# Fitting a helical minibinder to a C3HC-type domain

The target is a C3HC-type domain-containing protein from Cicadellinae, the sharpshooter leafhoppers. The binder is a 71-residue minibinder made of helices. Every structure and every binding outcome described here was computed, and none was measured in a laboratory.

Target sequence: MSSEIEEKHKVSGVIDLEFTKNDYLWEFTRYKTFTKWPFKTNAQCLPAKMAEAGWYCTNTDPDDPSAKCAFCLKELSGWERSDEPWAEHSKHNDQCPFVKLGKPERDCTVANMFHLLEARMLKILEVQHQENLRKLEERRMKIVTEIKKKYKQSM

Starting design: MEELERLIRDPEGLMKIFEFLRGLPDEKLEEAIEIVKKARNSTDDPYTQFVLQFAESKLERRAFKAEEARQ

The predicted pose of the binder on its target:
Amino acid sequence: MSSEIEEKHKVSGVIDLEFTKNDYLWEFTRYKTFTKWPFKTNAQCLPAKMAEAGWYCTNTDPDDPSAKCAFCLKELSGWERSDEPWAEHSKHNDQCPFVKLGKPERDCTVANMFHLLEARMLKILEVQHQENLRKLEERRMKIVTEIKKKYKQSM
Amino acid sequence: MEELERLIRDPEGLMKIFEFLRGLPDEKLEEAIEIVKKARNSTDDPYTQFVLQFAESKLERRAFKAEEARQ
């Protein structure tokens, strides 16, 4: 059974494209991701305000708007017209390095942005590490289950 | 615009580009974007690339807002 365990987890390529894009460090790159965002007028969460607060669009369902922070990787869905992007950011992760910095890109120094890059890279590595640990535990449980199955059948 | 190119080439001037760009009139933004983009693509120095990417982001946002305001 362990020899039949699927080894085709094609995660690194997809994760690299979604989680390691350094382009999202930059506000205008994040702004450009909101082409399918439903709140383009008369809202607190306009695309420009979303990008300013560190969010880029991750919509996979047109009826459930979602966005992810480029710095802490927090993802929120279910956005509503009255949601204020900075307030939602700090409410759901007041430890985000961009929230703690407390100012938009236009007010940042080069040093500020370099520290944000560092924090983003460390967070990406942490997320990948935890996912690898989760996958190892899944494999362990599958192996245990199959061993128990074989032992029971041979009895 | 020759001043922008001079600041980019000068290691002591690189950080001064932001003050220069802040004073740039809106009609010069597209030219500035092209200069910065060309310089970013022609350097192998990661620090210079990072600074120029930052400048490019600021310029592109300003150019977009300036175009939006004309409509």

The starting design docks mainly through its helix 4. Phe50 sits deepest in greasy surroundings, against the target's Leu25, Trp26, Val110, Met113, Phe114 and Leu117. One turn on, Phe54 lies against the target's Trp26, Glu105, Cys108, Thr109, Val110 and Met113. Further along, Glu60 and Phe64 reach the target's Phe28, and Phe64 also meets its Tyr31. Polar residues fill the gaps: Gln53 and Ser57 beside the target's Trp26, and Lys58 near its Arg106. From helix 2, Met15 and Phe18 both lean on the target's Val110.

Each mutant below is compared with the parent, meaning the best design so far.

## The middle of helix 4

The first mutant combines Phe54Tyr with Glu60Trp. In the parent, Phe54 fills the mostly greasy site around the target's Trp26, Val110 and Met113, while Glu60 lies against the target's Phe28. The pair is predicted to be strongly deleterious, and the parent stays. No reliable pose emerges, so new contacts cannot be read. Tyrosine's added hydroxyl may be unwelcome in a greasy site, but the bulky Trp60 could equally be to blame.

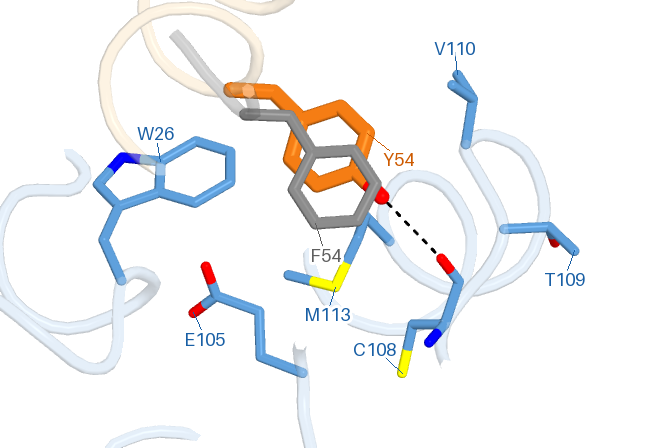
Close-up of Phe54Tyr, with the old side chain in gray, the new one in orange and target residues including Trp26, Glu105, Val110 and Met113 in blue. The close-ups each come from a single predicted structure, whose polar contacts are dashed; the text goes by what most predictions agree on, which may be fewer bonds.

Next come Ser57Asp and Arg61Gln. Ser57 touches the target's Trp26 and hydrogen-bonds to its Glu105; Arg61 only grazes the target's Glu27 and Phe28. Together the changes are predicted to be neutral, and the parent is kept. Asp57 still touches Trp26 and hydrogen-bonds to the backbone of Phe28, but its negative charge lies close to Glu105. Gln61 rests on Phe28 and hydrogen-bonds to Glu105. Gains and losses may simply cancel.

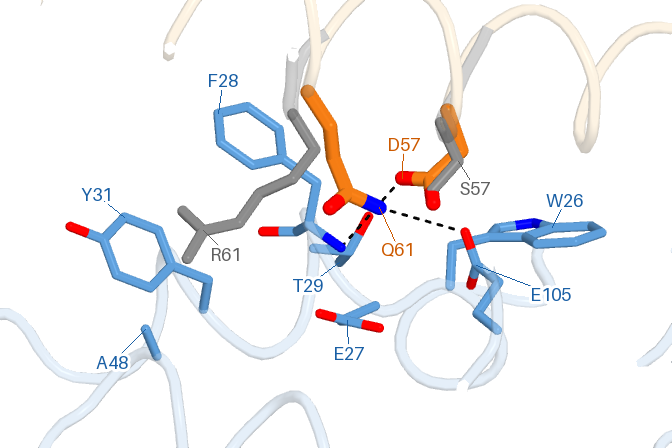
Close-up of Ser57Asp and Arg61Gln, with target residues including Trp26, Glu27, Phe28 and Glu105.

Gln53Trp is a single change. Gln53 lies against the target's Trp26 and hydrogen-bonds to it. The mutant is predicted to weaken binding, so the parent holds. The model gives no dependable pose; a likely reason is that tryptophan is much larger than glutamine and does not fit the space.

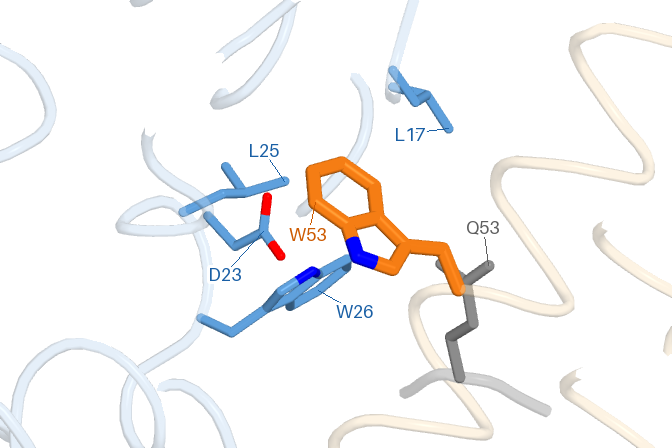
Close-up of Gln53Trp, with the target's Leu17, Asp23, Leu25 and Trp26.

Another double mutant carries Lys58Tyr and Glu60Pro. Lys58 hydrogen-bonds to the backbone of the target's Arg106, and Glu60 touches the target's Phe28. The prediction is deleterious, and neither change is carried forward. Again the pose is too uncertain to interpret. Tyrosine lacks lysine's positive charge, and proline tends to disturb a helix; the mutant cannot say which matters more.

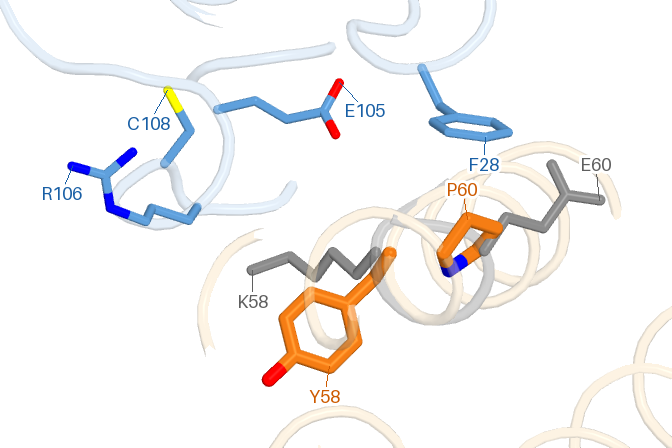
Close-up of Lys58Tyr and Glu60Pro, laid onto the earlier design's pose, with the target's Phe28, Glu105, Arg106 and Cys108.

Phe50His is paired with Arg61Asn. Phe50 is the residue surrounded by the target's Leu25, Trp26, Val110, Met113, Phe114 and Leu117, whereas Arg61 makes only slight contact with Glu27 and Phe28. Binding is predicted to weaken greatly, and the parent remains. No trustworthy pose results. Histidine is smaller and more polar than phenylalanine, which probably suits this greasy site poorly, though Asn61 was not tested apart from it.

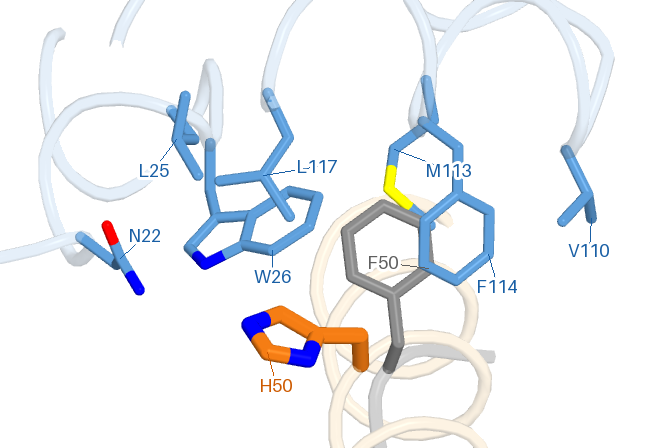
Close-up of Phe50His, with target residues including Leu25, Trp26, Val110, Met113, Phe114 and Leu117.

The next mutant joins Gln53Asp to Arg61Phe. Gln53 both touches and hydrogen-bonds to the target's Trp26, and Arg61 still barely meets the target. This pair is predicted to be beneficial and becomes the parent. Asp53 keeps its contact with Trp26 but loses the hydrogen bond; Phe61 now lies firmly against Glu27 and Phe28. Elsewhere, Phe54 loses Thr109 and Ser57 loses its hydrogen bond to Glu105. The new aromatic contact at 61 is a plausible source of the gain, but the two changes are not separated.

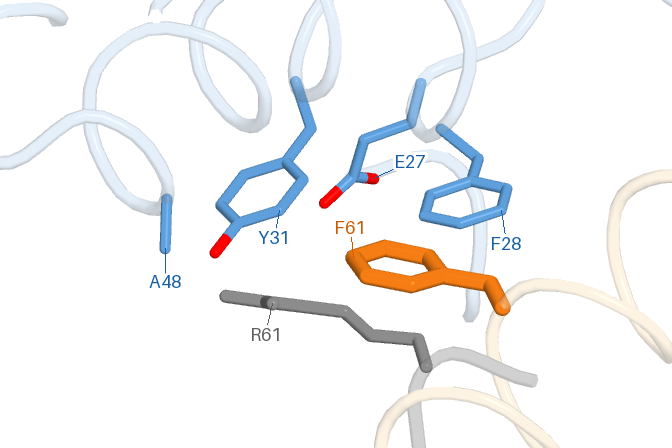
Close-up of Arg61Phe, with target residues including Glu27, Phe28 and Tyr31.

## Helix 2 and the far end of helix 4

Phe18Pro, in helix 2, arrives with Glu60Gln. Phe18 touches the target's Val110, and Glu60 its Phe28. The mutant is predicted to strengthen binding, and both changes enter the parent. Pro18 and Gln60 keep those same contacts. Around them, the binder's Tyr47 and Val51 move onto Val110 as Met15 and Phe50 leave it, and Arg22 gains a hydrogen bond to the backbone of the target's Arg106. The improvement may come from this resettling, but it cannot be assigned to either change.

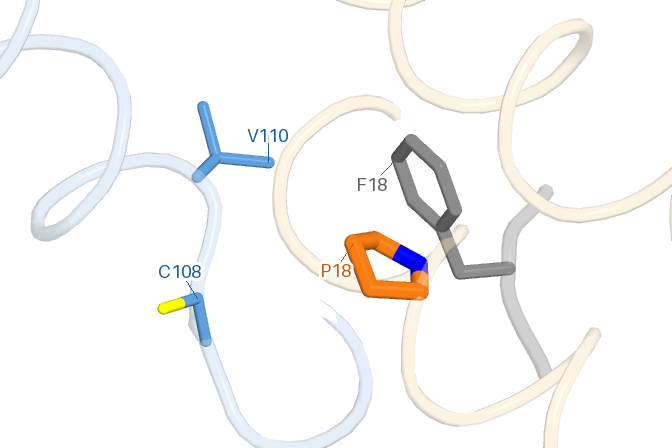
Close-up of Phe18Pro, with the target's Cys108 and Val110.

Phe64Met stands alone. Phe64 lies against the target's Phe28 and Tyr31. The change is predicted to be deleterious, and the parent keeps its phenylalanine. Met64 touches the same two residues, and Ser57 even gains hydrogen bonds to Glu105 and the backbone of Phe28, while Arg22 loses its own to Arg106. What is missing is a ring facing two aromatic residues, which may explain the loss.

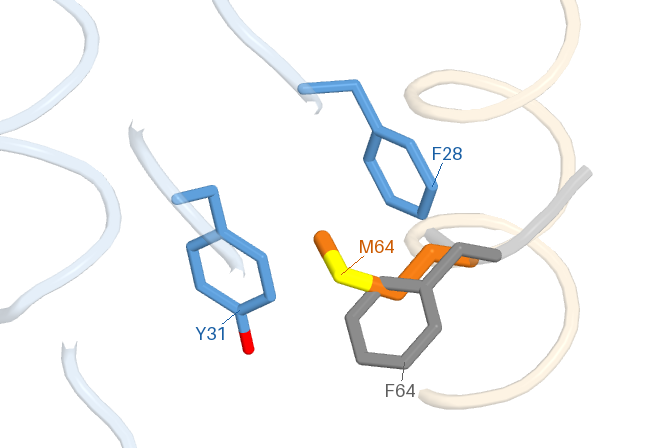
Close-up of Phe64Met, with the target's Phe28 and Tyr31.

The same Phe64Met is then combined with Phe50Leu. In this parent, Phe50 touches the target's Trp26, Met113, Phe114 and Leu117. The double mutant is predicted to be strongly deleterious, and the parent stands. Leu50 keeps Trp26, Phe114 and Leu117 but loses Met113. Since Phe64Met alone appears less damaging, Leu50 probably adds harm of its own, perhaps because it fills less space.

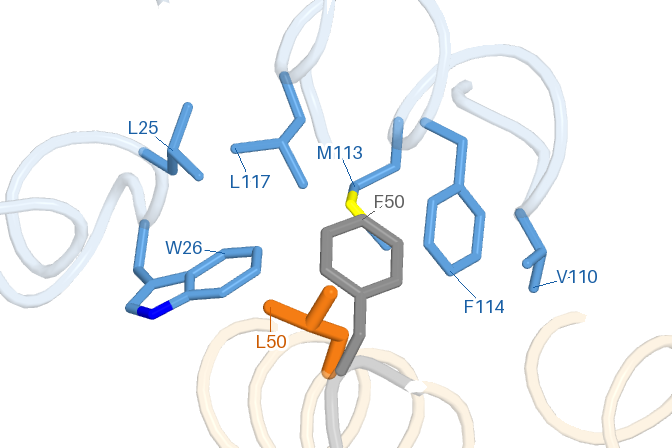
Close-up of Phe50Leu, with target residues including Trp26, Met113, Phe114 and Leu117.

Phe54Leu and Glu68Leu are tried together. Phe54 now lies against the target's Trp26, Glu105, Val110 and Met113; Glu68 scarcely meets its Tyr31. Binding is predicted to weaken, and the parent is retained. Leu54 keeps all four contacts, while Leu68 has no lasting one. Leucine's lack of an aromatic ring could matter at 54, but Leu68 may contribute too.

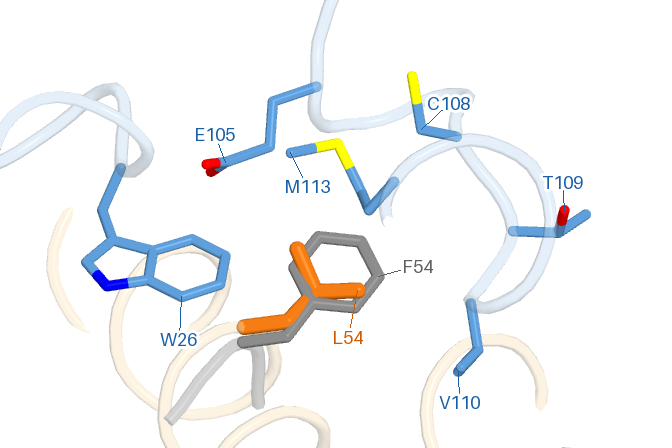
Close-up of Phe54Leu, with target residues including Trp26, Glu105, Val110 and Met113.

In Phe61Tyr, the parent's Phe61 lies against the target's Glu27, Phe28 and Tyr31. The change is predicted to be neutral, so the parent is not replaced. Tyr61 touches the same three residues. It keeps the ring, and the added hydroxyl seems to be tolerated.

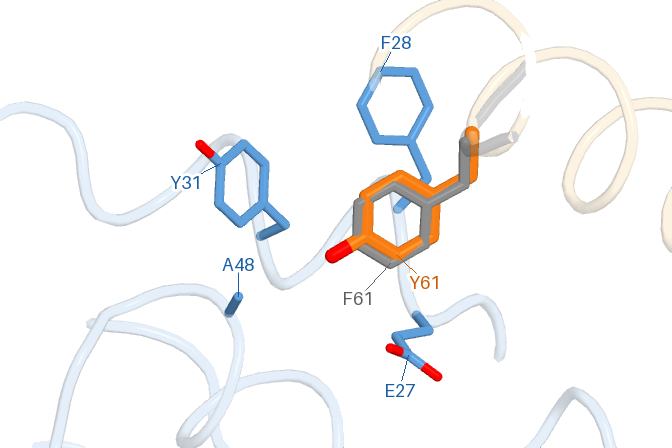
Close-up of Phe61Tyr, with target residues including Glu27, Phe28 and Tyr31.

## Around the target's acidic residues

Lys58Arg keeps the positive charge but alters the group that carries it. Lys58 in this parent makes only light contact with the target's Glu105 and Arg106. The mutant is predicted to be strongly beneficial and becomes the parent. Arg58 forms salt bridges with the target's Glu27 and Glu105 and lies against Glu105 and Arg106. Arg22 also gains a hydrogen bond to the backbone of Cys108, while Phe54 gives up Val110. Pairing one positive side chain with two negative ones is the likely reason.

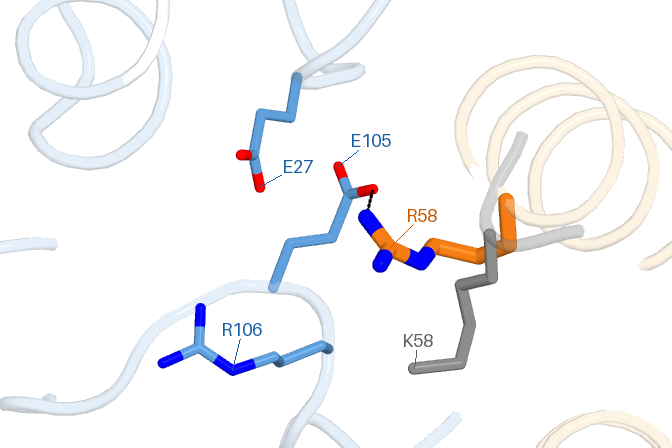
Close-up of Lys58Arg, with the target's Glu27, Glu105 and Arg106.

Asp26Ala, in helix 3, is joined by Ser57Asn. Asp26 has no lasting contact with the target; Ser57 touches its Trp26. The prediction is neutral, and the parent continues unchanged. Ala26 also stays clear of the target, and Asn57 still rests on Trp26. Swapping one small polar side chain for another seems to cost little at 57.

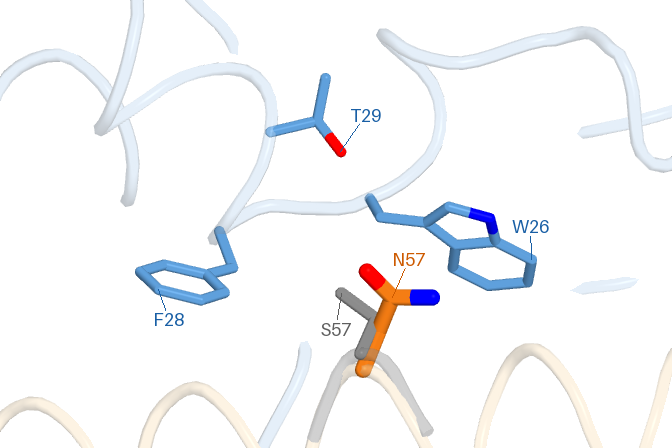
Close-up of Ser57Asn, with the target's Trp26, Phe28 and Thr29.

## Helix 2, the rim and the centre

Arg22Lys alters a helix 2 residue that hydrogen-bonds to the backbone of the target's Arg106 and Cys108. It is predicted to be neutral and is not carried forward. Lys22 loses those hydrogen bonds but forms a salt bridge with the target's Asp107, a plausible exchange of one polar contact for another.

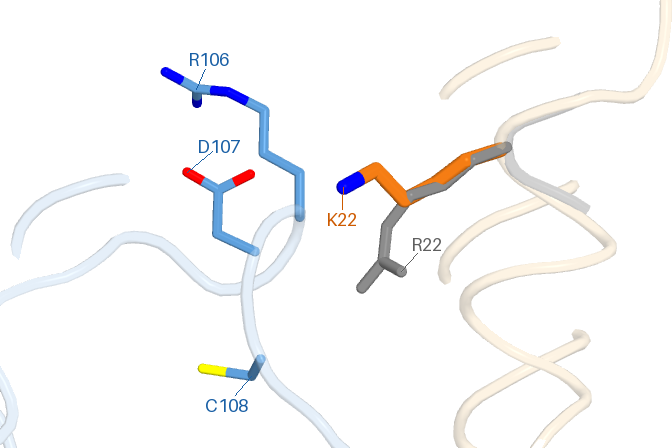
Close-up of Arg22Lys, with the target's Arg106, Asp107 and Cys108.

Glu5Arg and Lys65Met affect helix 1 and helix 4, at positions without lasting target contact. Their combined effect is predicted to be neutral, leaving the parent in place. Neither new side chain gains a lasting contact, which fits the result.

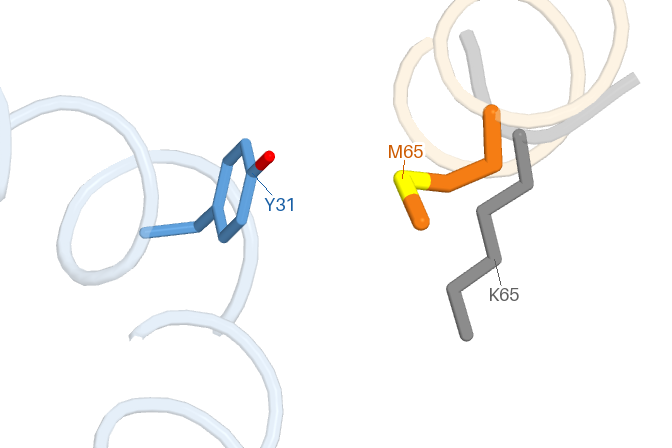
Close-up of Lys65Met, with the target's Tyr31.

Arg22Lys returns, now beside Phe54Val. Arg22 holds the backbone of the target's Arg106 and Cys108, and Phe54 touches its Trp26, Glu105 and Met113. This mutant is predicted to be strongly deleterious, so the parent persists. Lys22 again pairs with Asp107, but Val54 loses Glu105, and Arg58 loses its salt bridges to Glu27 and Glu105. Because Arg22Lys alone is neutral, the harm points to Val54, probably too small to fill phenylalanine's place.

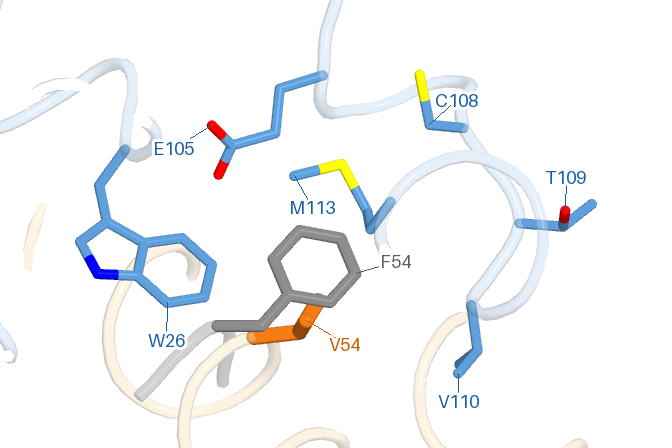
Close-up of Phe54Val, with target residues including Trp26, Glu105, Val110 and Met113.

Arg40Tyr lies in helix 3, where Arg40 just brushes the target's Lys21. The change is predicted to be deleterious, and the parent keeps its arginine. Tyr40 has no lasting contact, while Met15 and Phe54 both gain Val110. These contacts do not explain the loss.

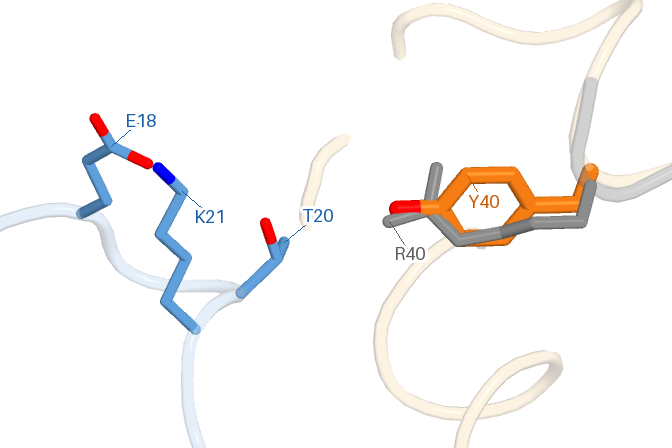
Close-up of Arg40Tyr, with the target's Glu18, Thr20 and Lys21.

Arg22His is combined with Ser57Pro. Arg22 hydrogen-bonds to the backbone of the target's Arg106 and Cys108, and Ser57 rests on its Trp26. Together they are predicted to weaken binding greatly, and the parent is kept. His22 loses its hold on the target; Pro57 still touches Trp26, but Phe54 loses Glu105. Proline within helix 4 may disturb the helix, though the loss at 22 could share the blame.

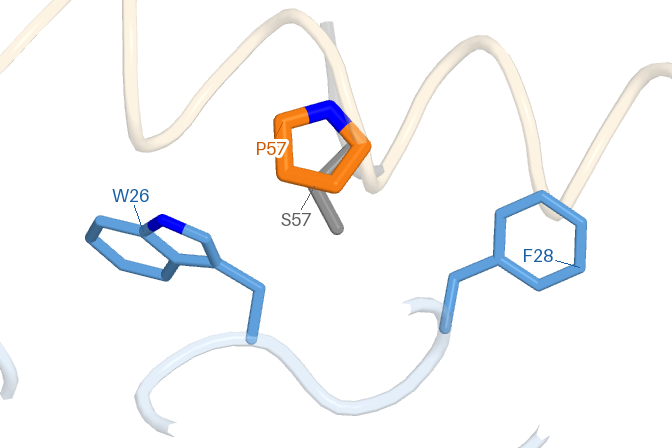
Close-up of Ser57Pro, with the target's Trp26 and Phe28.

## What this target wants from a binder

The best design overall is the parent that emerged from Lys58Arg. It carries Phe18Pro, Gln53Asp, Lys58Arg, Glu60Gln and Arg61Phe, and is predicted to bind far more strongly than the starting design.

Final design: MEELERLIRDPEGLMKIPEFLRGLPDEKLEEAIEIVKKARNSTDDPYTQFVLDFAESRLQFRAFKAEEARQ

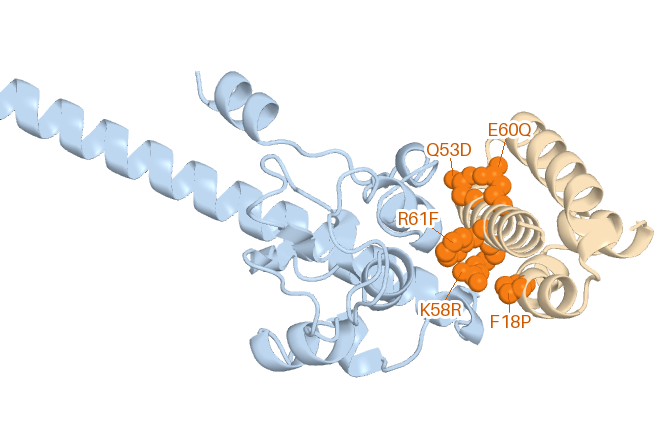
The whole final complex, with the target in pale blue, the binder in pale orange and the side chains that differ from the start as orange spheres.

The predictions favor a helix that presents aromatic side chains to the target's greasy and aromatic surface. Binder positions 50 and 54 do best with phenylalanine, near the target's Trp26 and Met113. Valine at 54 looks clearly harmful; leucine or tyrosine there, and histidine or leucine at 50, appear only in losing pairs. Position 64 also favors phenylalanine over methionine, against the target's Phe28 and Tyr31. At 61, phenylalanine and tyrosine serve equally well.

Position 58 wants arginine, which can answer the target's Glu27 and Glu105 together. Position 22 accepts arginine or lysine, while histidine is doubtful. Beside Trp26, position 53 accepts aspartate but not tryptophan, and position 57 appears to tolerate small polar residues.

Some lessons stay open. The benefits of Asp53 and Phe61 were predicted jointly, as were those of Pro18 and Gln60. Proline at 57 or 60 in helix 4 is best avoided, although both cases involved a second change. Arg40 is worth keeping, even though its contacts do not show why.